Scientist: The target is SAP18, a histone deacetylase complex subunit, from a protostome: MASGALESMIVEEKPEPEKPVDREKTCPLLLRVFCSTGRHHNVMEYSRGNVPANELQIYTWMDATLREITSLVKDVNPEAKRKGTYFDFALVFPDMRNAGYRMREIGTTCSGQKGADDGKTLSQCRFCIGDYMDISITPPKQAMPLRRNRRPY

The starting design is a 92-residue minibinder: MSAEELLEILPEQVIKLREQISGPRYNDSNLPQVEVQVKWIIDKLEKNKDEKLEELAEKFKEIEEILESEENDKEDLEDILDEMIESIEELQ

Structure prediction before any mutation:
């Protein structure tokens, strides 16, 4: 087992622990967020000069967590406050090999429940200024209300 | 924020602006962030109302005007930012 343990090592750690952010002395960053129900936007909707509709602009800092961002999204989308709603976060950034964009999943949170990704910061997710954030919002399963004859509005 | 605290952080802020303007994403996704940062700095300088900082505020407003211009000359921005690092050092 010694040679196997020495041959490879799983490096799970992020870059060195980030220094604390003093939000009073640090200019906020603009986080451009695009939400969709049950799925992420198609990455092809992102191109030079083009983004999906209904951009949400969040001014925050690199120490913002996915839970903090979830709370901000819930403030502008009351439907997302339902207990059991999942938020799947992805970053969208240019693909240096071509003119398109790539999407990378960074974590998941859930309304009303604690999760392992709640404390992930933008820094830990390797957010770069200019990246977009795409959030797939998935409501709880439709197991309770079987009668859908009327619109809930 | 006090004038001395602001002067302590400004060199790093100017260096960050310089890097974002000189970087490969300037005319793509980085320009909005540069605008946010310049406006943030101007706001901090003006709220301070310290006469030592008035010249710095005017230089950042010059940068803001260039950013809003049709030409948005990157080399002019770089030159102004390089001069500003020296100006900030003289005030410390």

How does it sit?

Colleague: Every structure and effect on binding here is a computed prediction, never a measurement. On the binder's second helix, Trp40 covers target residues Lys25 to Pro28, and Gln33 hydrogen-bonds to the backbone of target Pro28 and Leu30. The binder's Glu5 and Arg25 form salt bridges with the target's Lys25 and Asp131, respectively.

Scientist: How's binding affected by glutamate in place of Gln33 and isoleucine in place of Val36?

Colleague: Negatively, by prediction. Ile36 adds packing on target Leu30, but Glu33 loses the hydrogen bond to target Pro28. A charge may sit poorly beside those leucines, though either replacement could be responsible.

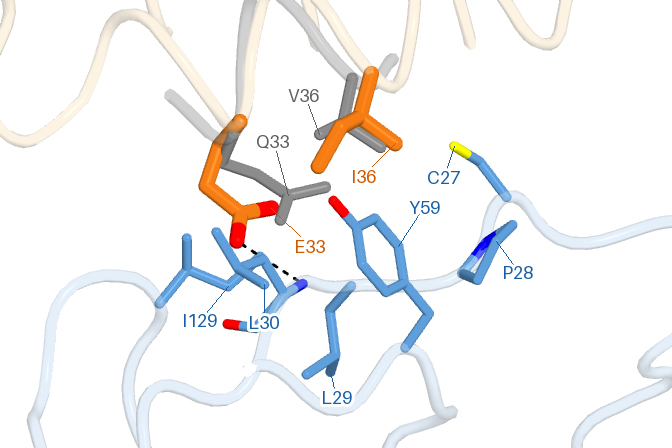
Glu33 and Ile36 near target Pro28, Leu30 and Tyr59, with old side chains gray, new ones orange and target residues blue. Each close-up shows one of several predicted models, with close polar atoms joined by dashes; only those that persist from model to model count as bonds in the text.

Scientist: Does valine in place of Ile9 gain or lose affinity?

Colleague: Neither; predicted affinity is about the same. Ile9 only grazes target Lys25, so the shorter valine probably has little to lose. We keep isoleucine.

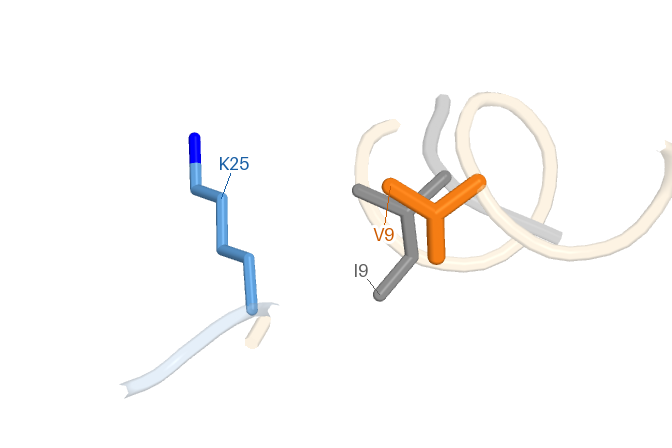
Valine in place of Ile9, with target Lys25.

Scientist: How does glutamine in place of Pro32, with asparagine in place of Gln33, compare with the baseline?

Colleague: It outperforms it in prediction and becomes the baseline. Gln32 rests on target Leu30, which proline hardly reached. Asn33 gives up target Pro28 and Leu29 but keeps the backbone bond to Leu30. Removing proline may steady the helix, though the credit is shared.

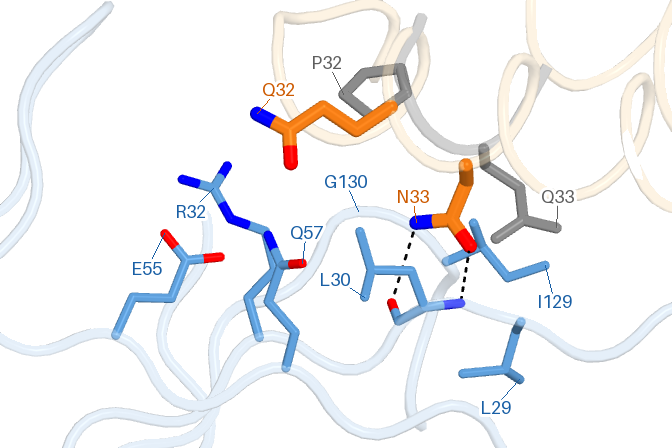
Gln32 and Asn33 near target Leu30 and Ile129.

Scientist: If the baseline acquires arginine in place of Asn33, which way does binding move?

Colleague: Sharply downward, most likely, with no reliable pose predicted. Asparagine fits against target Leu30 and Ile129, where a long, charged side chain probably lacks room.

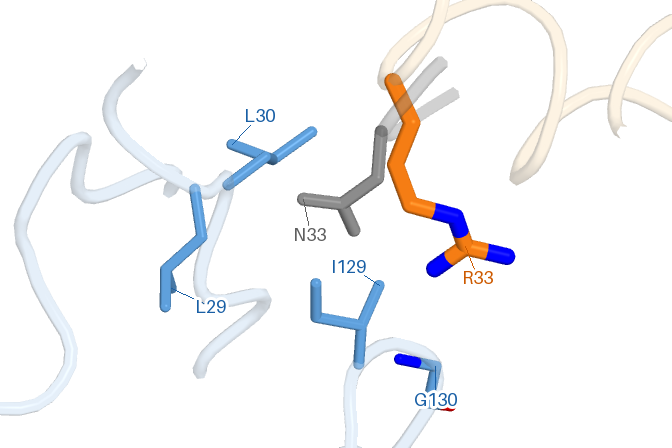
Arginine in place of Asn33, near target Leu30 and Ile129.

Scientist: Would I regret ordering serine in place of Gln20 with glutamine in place of Arg25?

Colleague: Probably; predicted binding gets worse. Ser20 still touches target Ile129. Gln25 trades target Cys128 and the Asp131 salt bridge for Pro94. The lost charge pairing may contribute, but the replacements aren't separated.

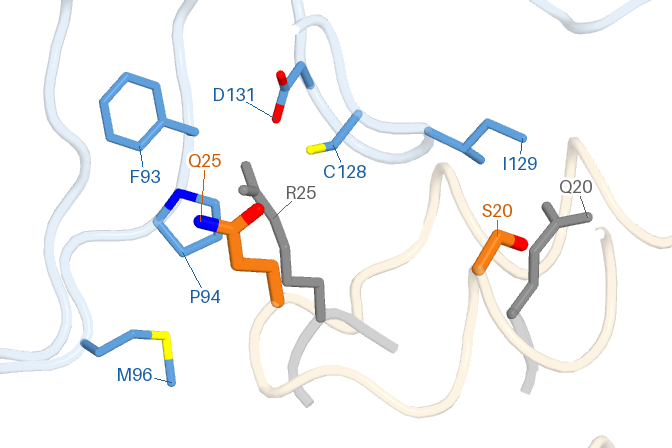
Ser20 and Gln25 near target Pro94, Ile129 and Asp131.

Scientist: How's binding affected by tryptophan in place of Ser29 and serine in place of Trp40?

Colleague: Very negatively in prediction, leaving no dependable pose. Ser29 sat against target Gly130, bonding to its backbone, and Trp40 covered the target's Lys25 to Pro28 loop. Crowding the first site or emptying the second could explain it.

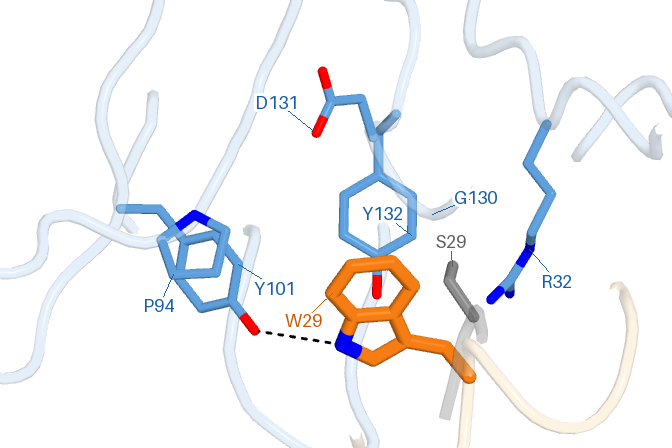
Tryptophan in place of Ser29, near target Gly130 and Tyr132.

Scientist: Does threonine in place of Asn27 gain or lose affinity?

Colleague: It gains predicted affinity and is carried forward. In the binder's loop, asparagine grazed target Tyr101, and threonine holds no steady contact. Binder Arg25 even loses its salt bridge, so the contacts don't explain the gain.

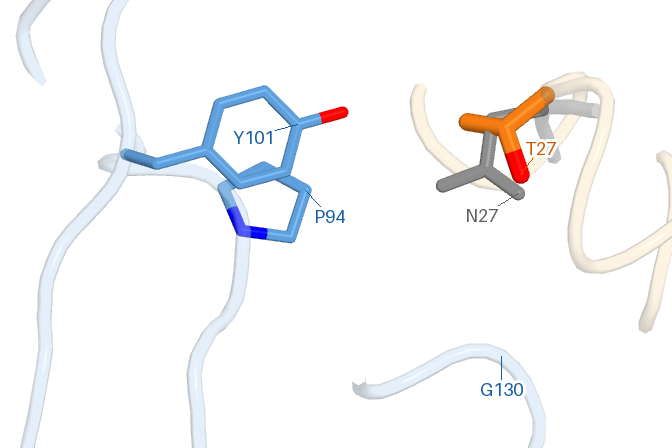
Threonine in place of Asn27, near target Pro94, Tyr101 and Gly130.

Scientist: How does tyrosine in place of Ser29, with valine in place of Trp40, compare?

Colleague: It falls far short of the baseline in prediction, with no trustworthy pose. Again a ring replaces the serine beside target Gly130 while the tryptophan shrinks, so the causes remain entangled.

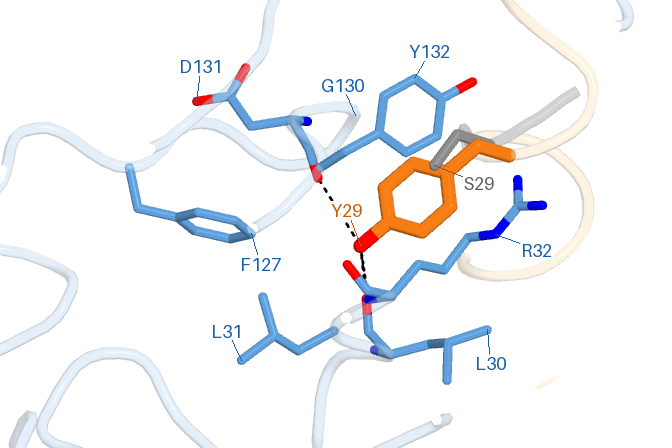
Tyrosine in place of Ser29, near target Gly130 and Tyr132.

Scientist: Suppose the baseline acquires lysine in place of Arg25 and tyrosine in place of Gln32. Which way does binding go?

Colleague: Downward, most likely. Both old side chains make only glancing contact here, whereas Lys25 of the binder reaches target Met96 and Tyr32 lies on target Leu30 and Arg32. The added packing leaves the decline unexplained.

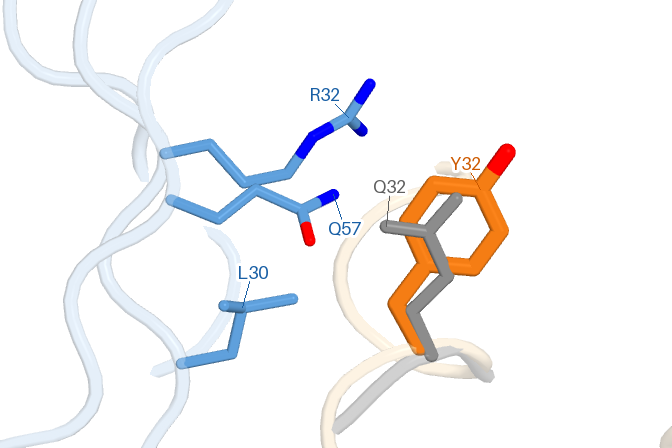
Tyrosine in place of Gln32, near target Leu30, Arg32 and Gln57.

Scientist: Is tyrosine in place of Asn33 an order I'd regret?

Colleague: Probably; predicted binding gets far worse and the pose becomes uncertain. As with arginine, this suggests that the spot by target Leu30 and Ile129 suits a compact amide able to bond to the backbone.

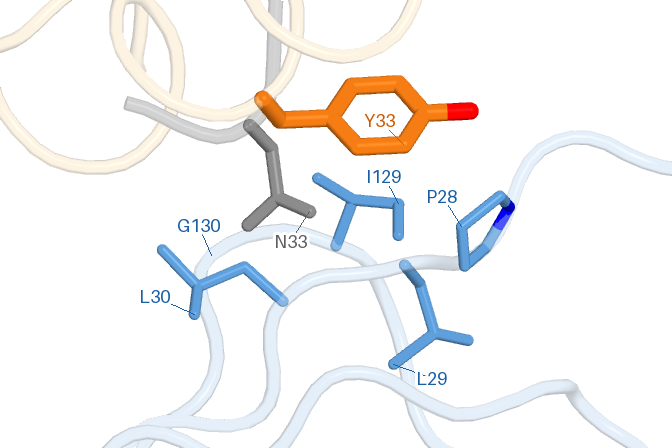
Tyrosine in place of Asn33, near target Leu30 and Ile129.

Scientist: How's binding affected by isoleucine in place of Asn30 and valine in place of Trp40?

Colleague: Very negatively, as modelled. Ile30 leans on target Ile129, which asparagine only brushed. But Val40 retains just Pro28 of the target loop, and binder Glu5 loses its salt bridge. The uncovered loop is a plausible cause, though Ile30 may contribute.

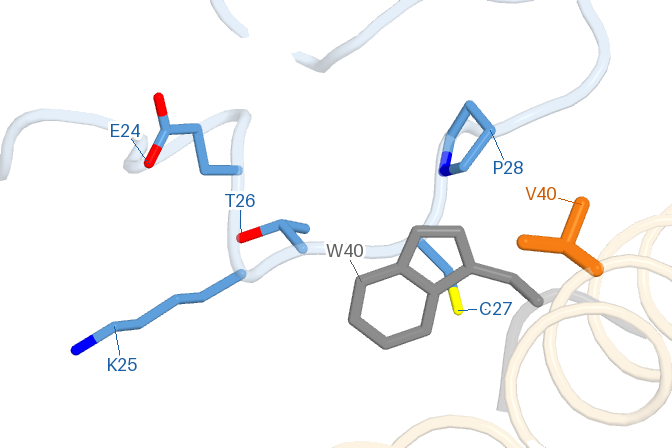
Valine in place of Trp40, beside target Glu24 to Pro28.

Scientist: Does arginine in place of Ile9, with phenylalanine in place of Trp40, gain or lose affinity?

Colleague: It loses a lot of predicted affinity. Arg9 adds hydrogen bonds to target Lys25 and Thr26, while Phe40 no longer reaches Lys25. Tryptophan's larger ring may matter, but it is never replaced alone.

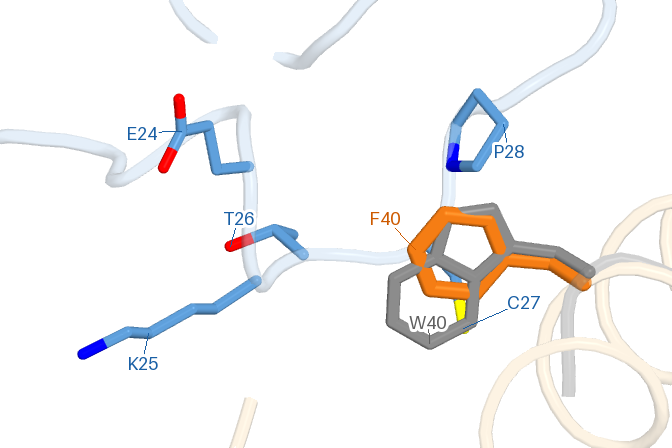
Phenylalanine in place of Trp40, beside target Glu24 to Pro28.

Scientist: How does arginine in place of Glu4, with isoleucine in place of Gln37, compare?

Colleague: It is predicted to outperform the baseline, and replaces it. Position 4 has no steady target contact either way. Ile37 sits on target Cys27 as glutamine did, and binder Gln13 gains bonds to the backbone of target Lys25 and Cys27. A nonpolar side chain may suit that cysteine, but Arg4 could also help.

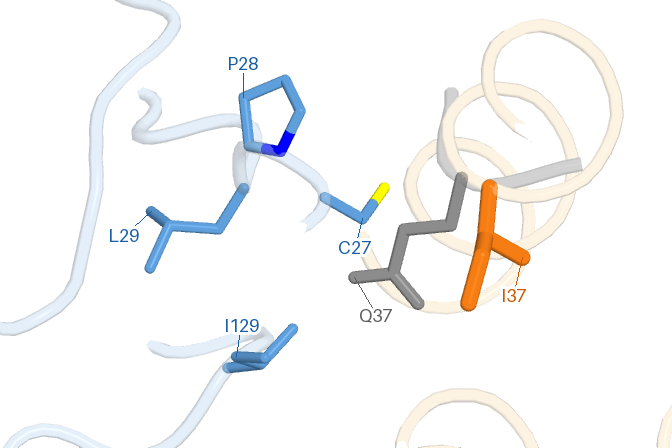
Isoleucine in place of Gln37, near target Cys27 and Pro28.

Scientist: With alanine in place of Gly23, which direction would binding move?

Colleague: Steeply downward, the prediction says. Neither residue holds a target contact, yet binder Gln13 and Gln20 lose their bonds to the target backbone. The binder's loop may need a bend that only glycine adopts easily.

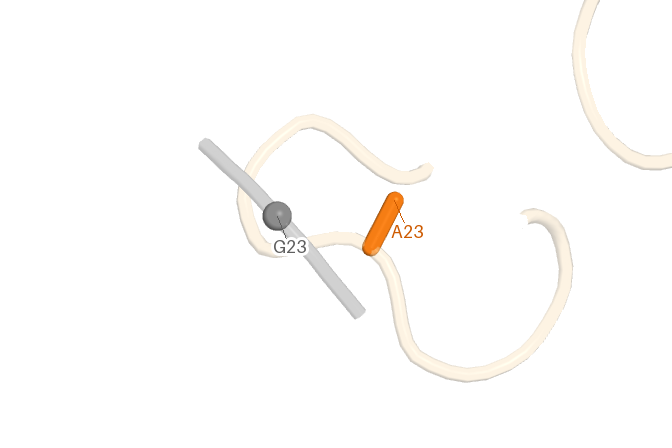
Alanine in place of Gly23, with no target residue close enough to draw.

Scientist: Would I regret alanine in place of Asn48?

Colleague: Probably; expected binding is far worse. Neither side chain engages the target, but binder Ile9 and Gln13 lose contacts with its Lys25 loop. The effect seems indirect, perhaps through the shape of the binder's second helix.

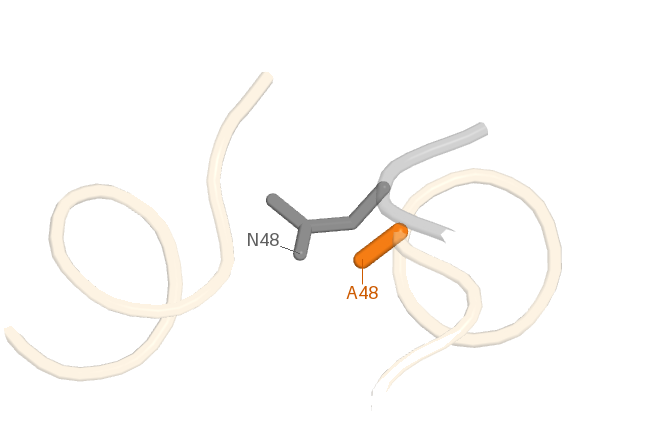
Alanine in place of Asn48, with no target residue close enough to draw.

Scientist: How's binding affected by methionine in place of Leu17?

Colleague: Very negatively, by prediction. Leucine grazes target Ile129, methionine has no lasting contact, and the same Ile9 and Gln13 contacts disappear. Leucine may help position the binder's first helix.

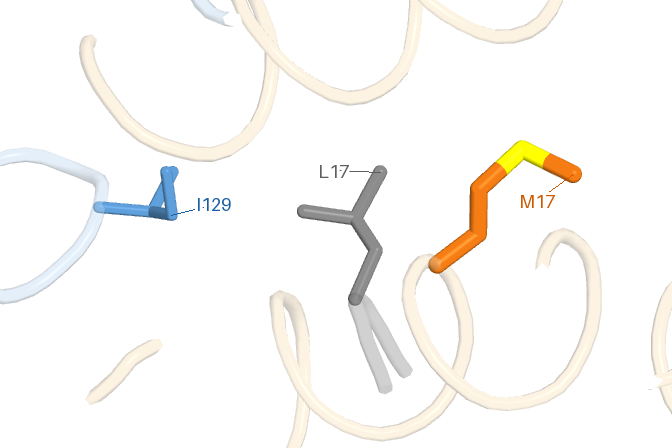
Methionine in place of Leu17, with target Ile129.

Scientist: Does histidine in place of Arg25, with phenylalanine in place of Gln32, gain or lose affinity?

Colleague: It loses predicted affinity. In this baseline, Arg25 pairs with target Asp131 and bonds to the backbone of target Arg126; histidine offers a hydrogen bond to Asp131 instead. Phe32 stays on target Leu30 but cannot match glutamine's bond to target Arg32. Either loss could count.

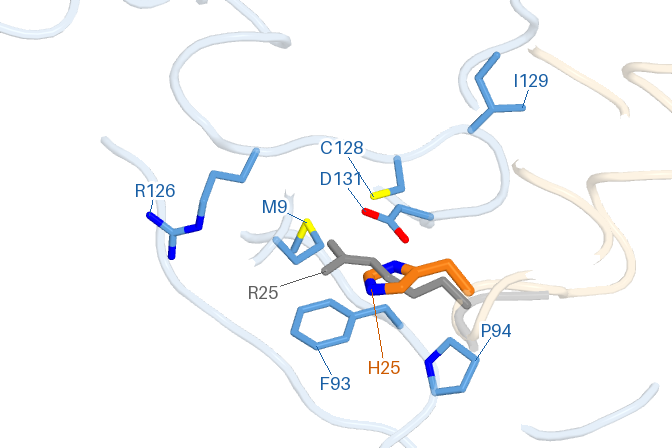
Histidine in place of Arg25, near target Phe93, Cys128 and Asp131.

Scientist: Which design is best overall?

Colleague: The one carrying Arg4, Thr27, Gln32, Asn33 and Ile37, predicted to bind far better than the start, with a confidently modelled interface: MSARELLEILPEQVIKLREQISGPRYTDSNLQNVEVIVKWIIDKLEKNKDEKLEELAEKFKEIEEILESEENDKEDLEDILDEMIESIEELQ

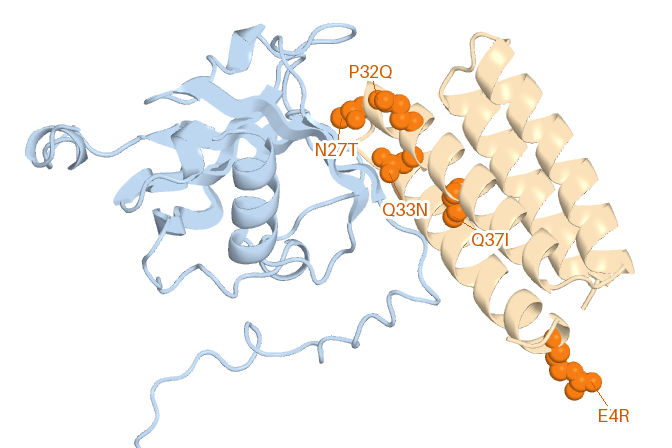
The final complex, target pale blue and binder pale orange, with side chains that differ from the start as orange spheres.

Scientist: So what does this target want?

Colleague: The predictions favor covering its Lys25 to Pro28 loop with a broad ring, Trp40, helped by nonpolar Ile37 and hydrogen-bonding Gln13. Around target Leu30, they favor neutral amides: Gln32 and compact Asn33. Near target Gly130 and Asp131, they favor small polar Ser29 and positively charged Arg25, plus Thr27, which touches target Pro94, Gly130 and Tyr132 in the final model.

They disfavor bulk at binder position 33 and, judging only from paired replacements, rings at 29 or 32 and anything smaller at 40. They also favor keeping the binder's Leu17, Gly23 and Asn48, although these have little or no contact with the target.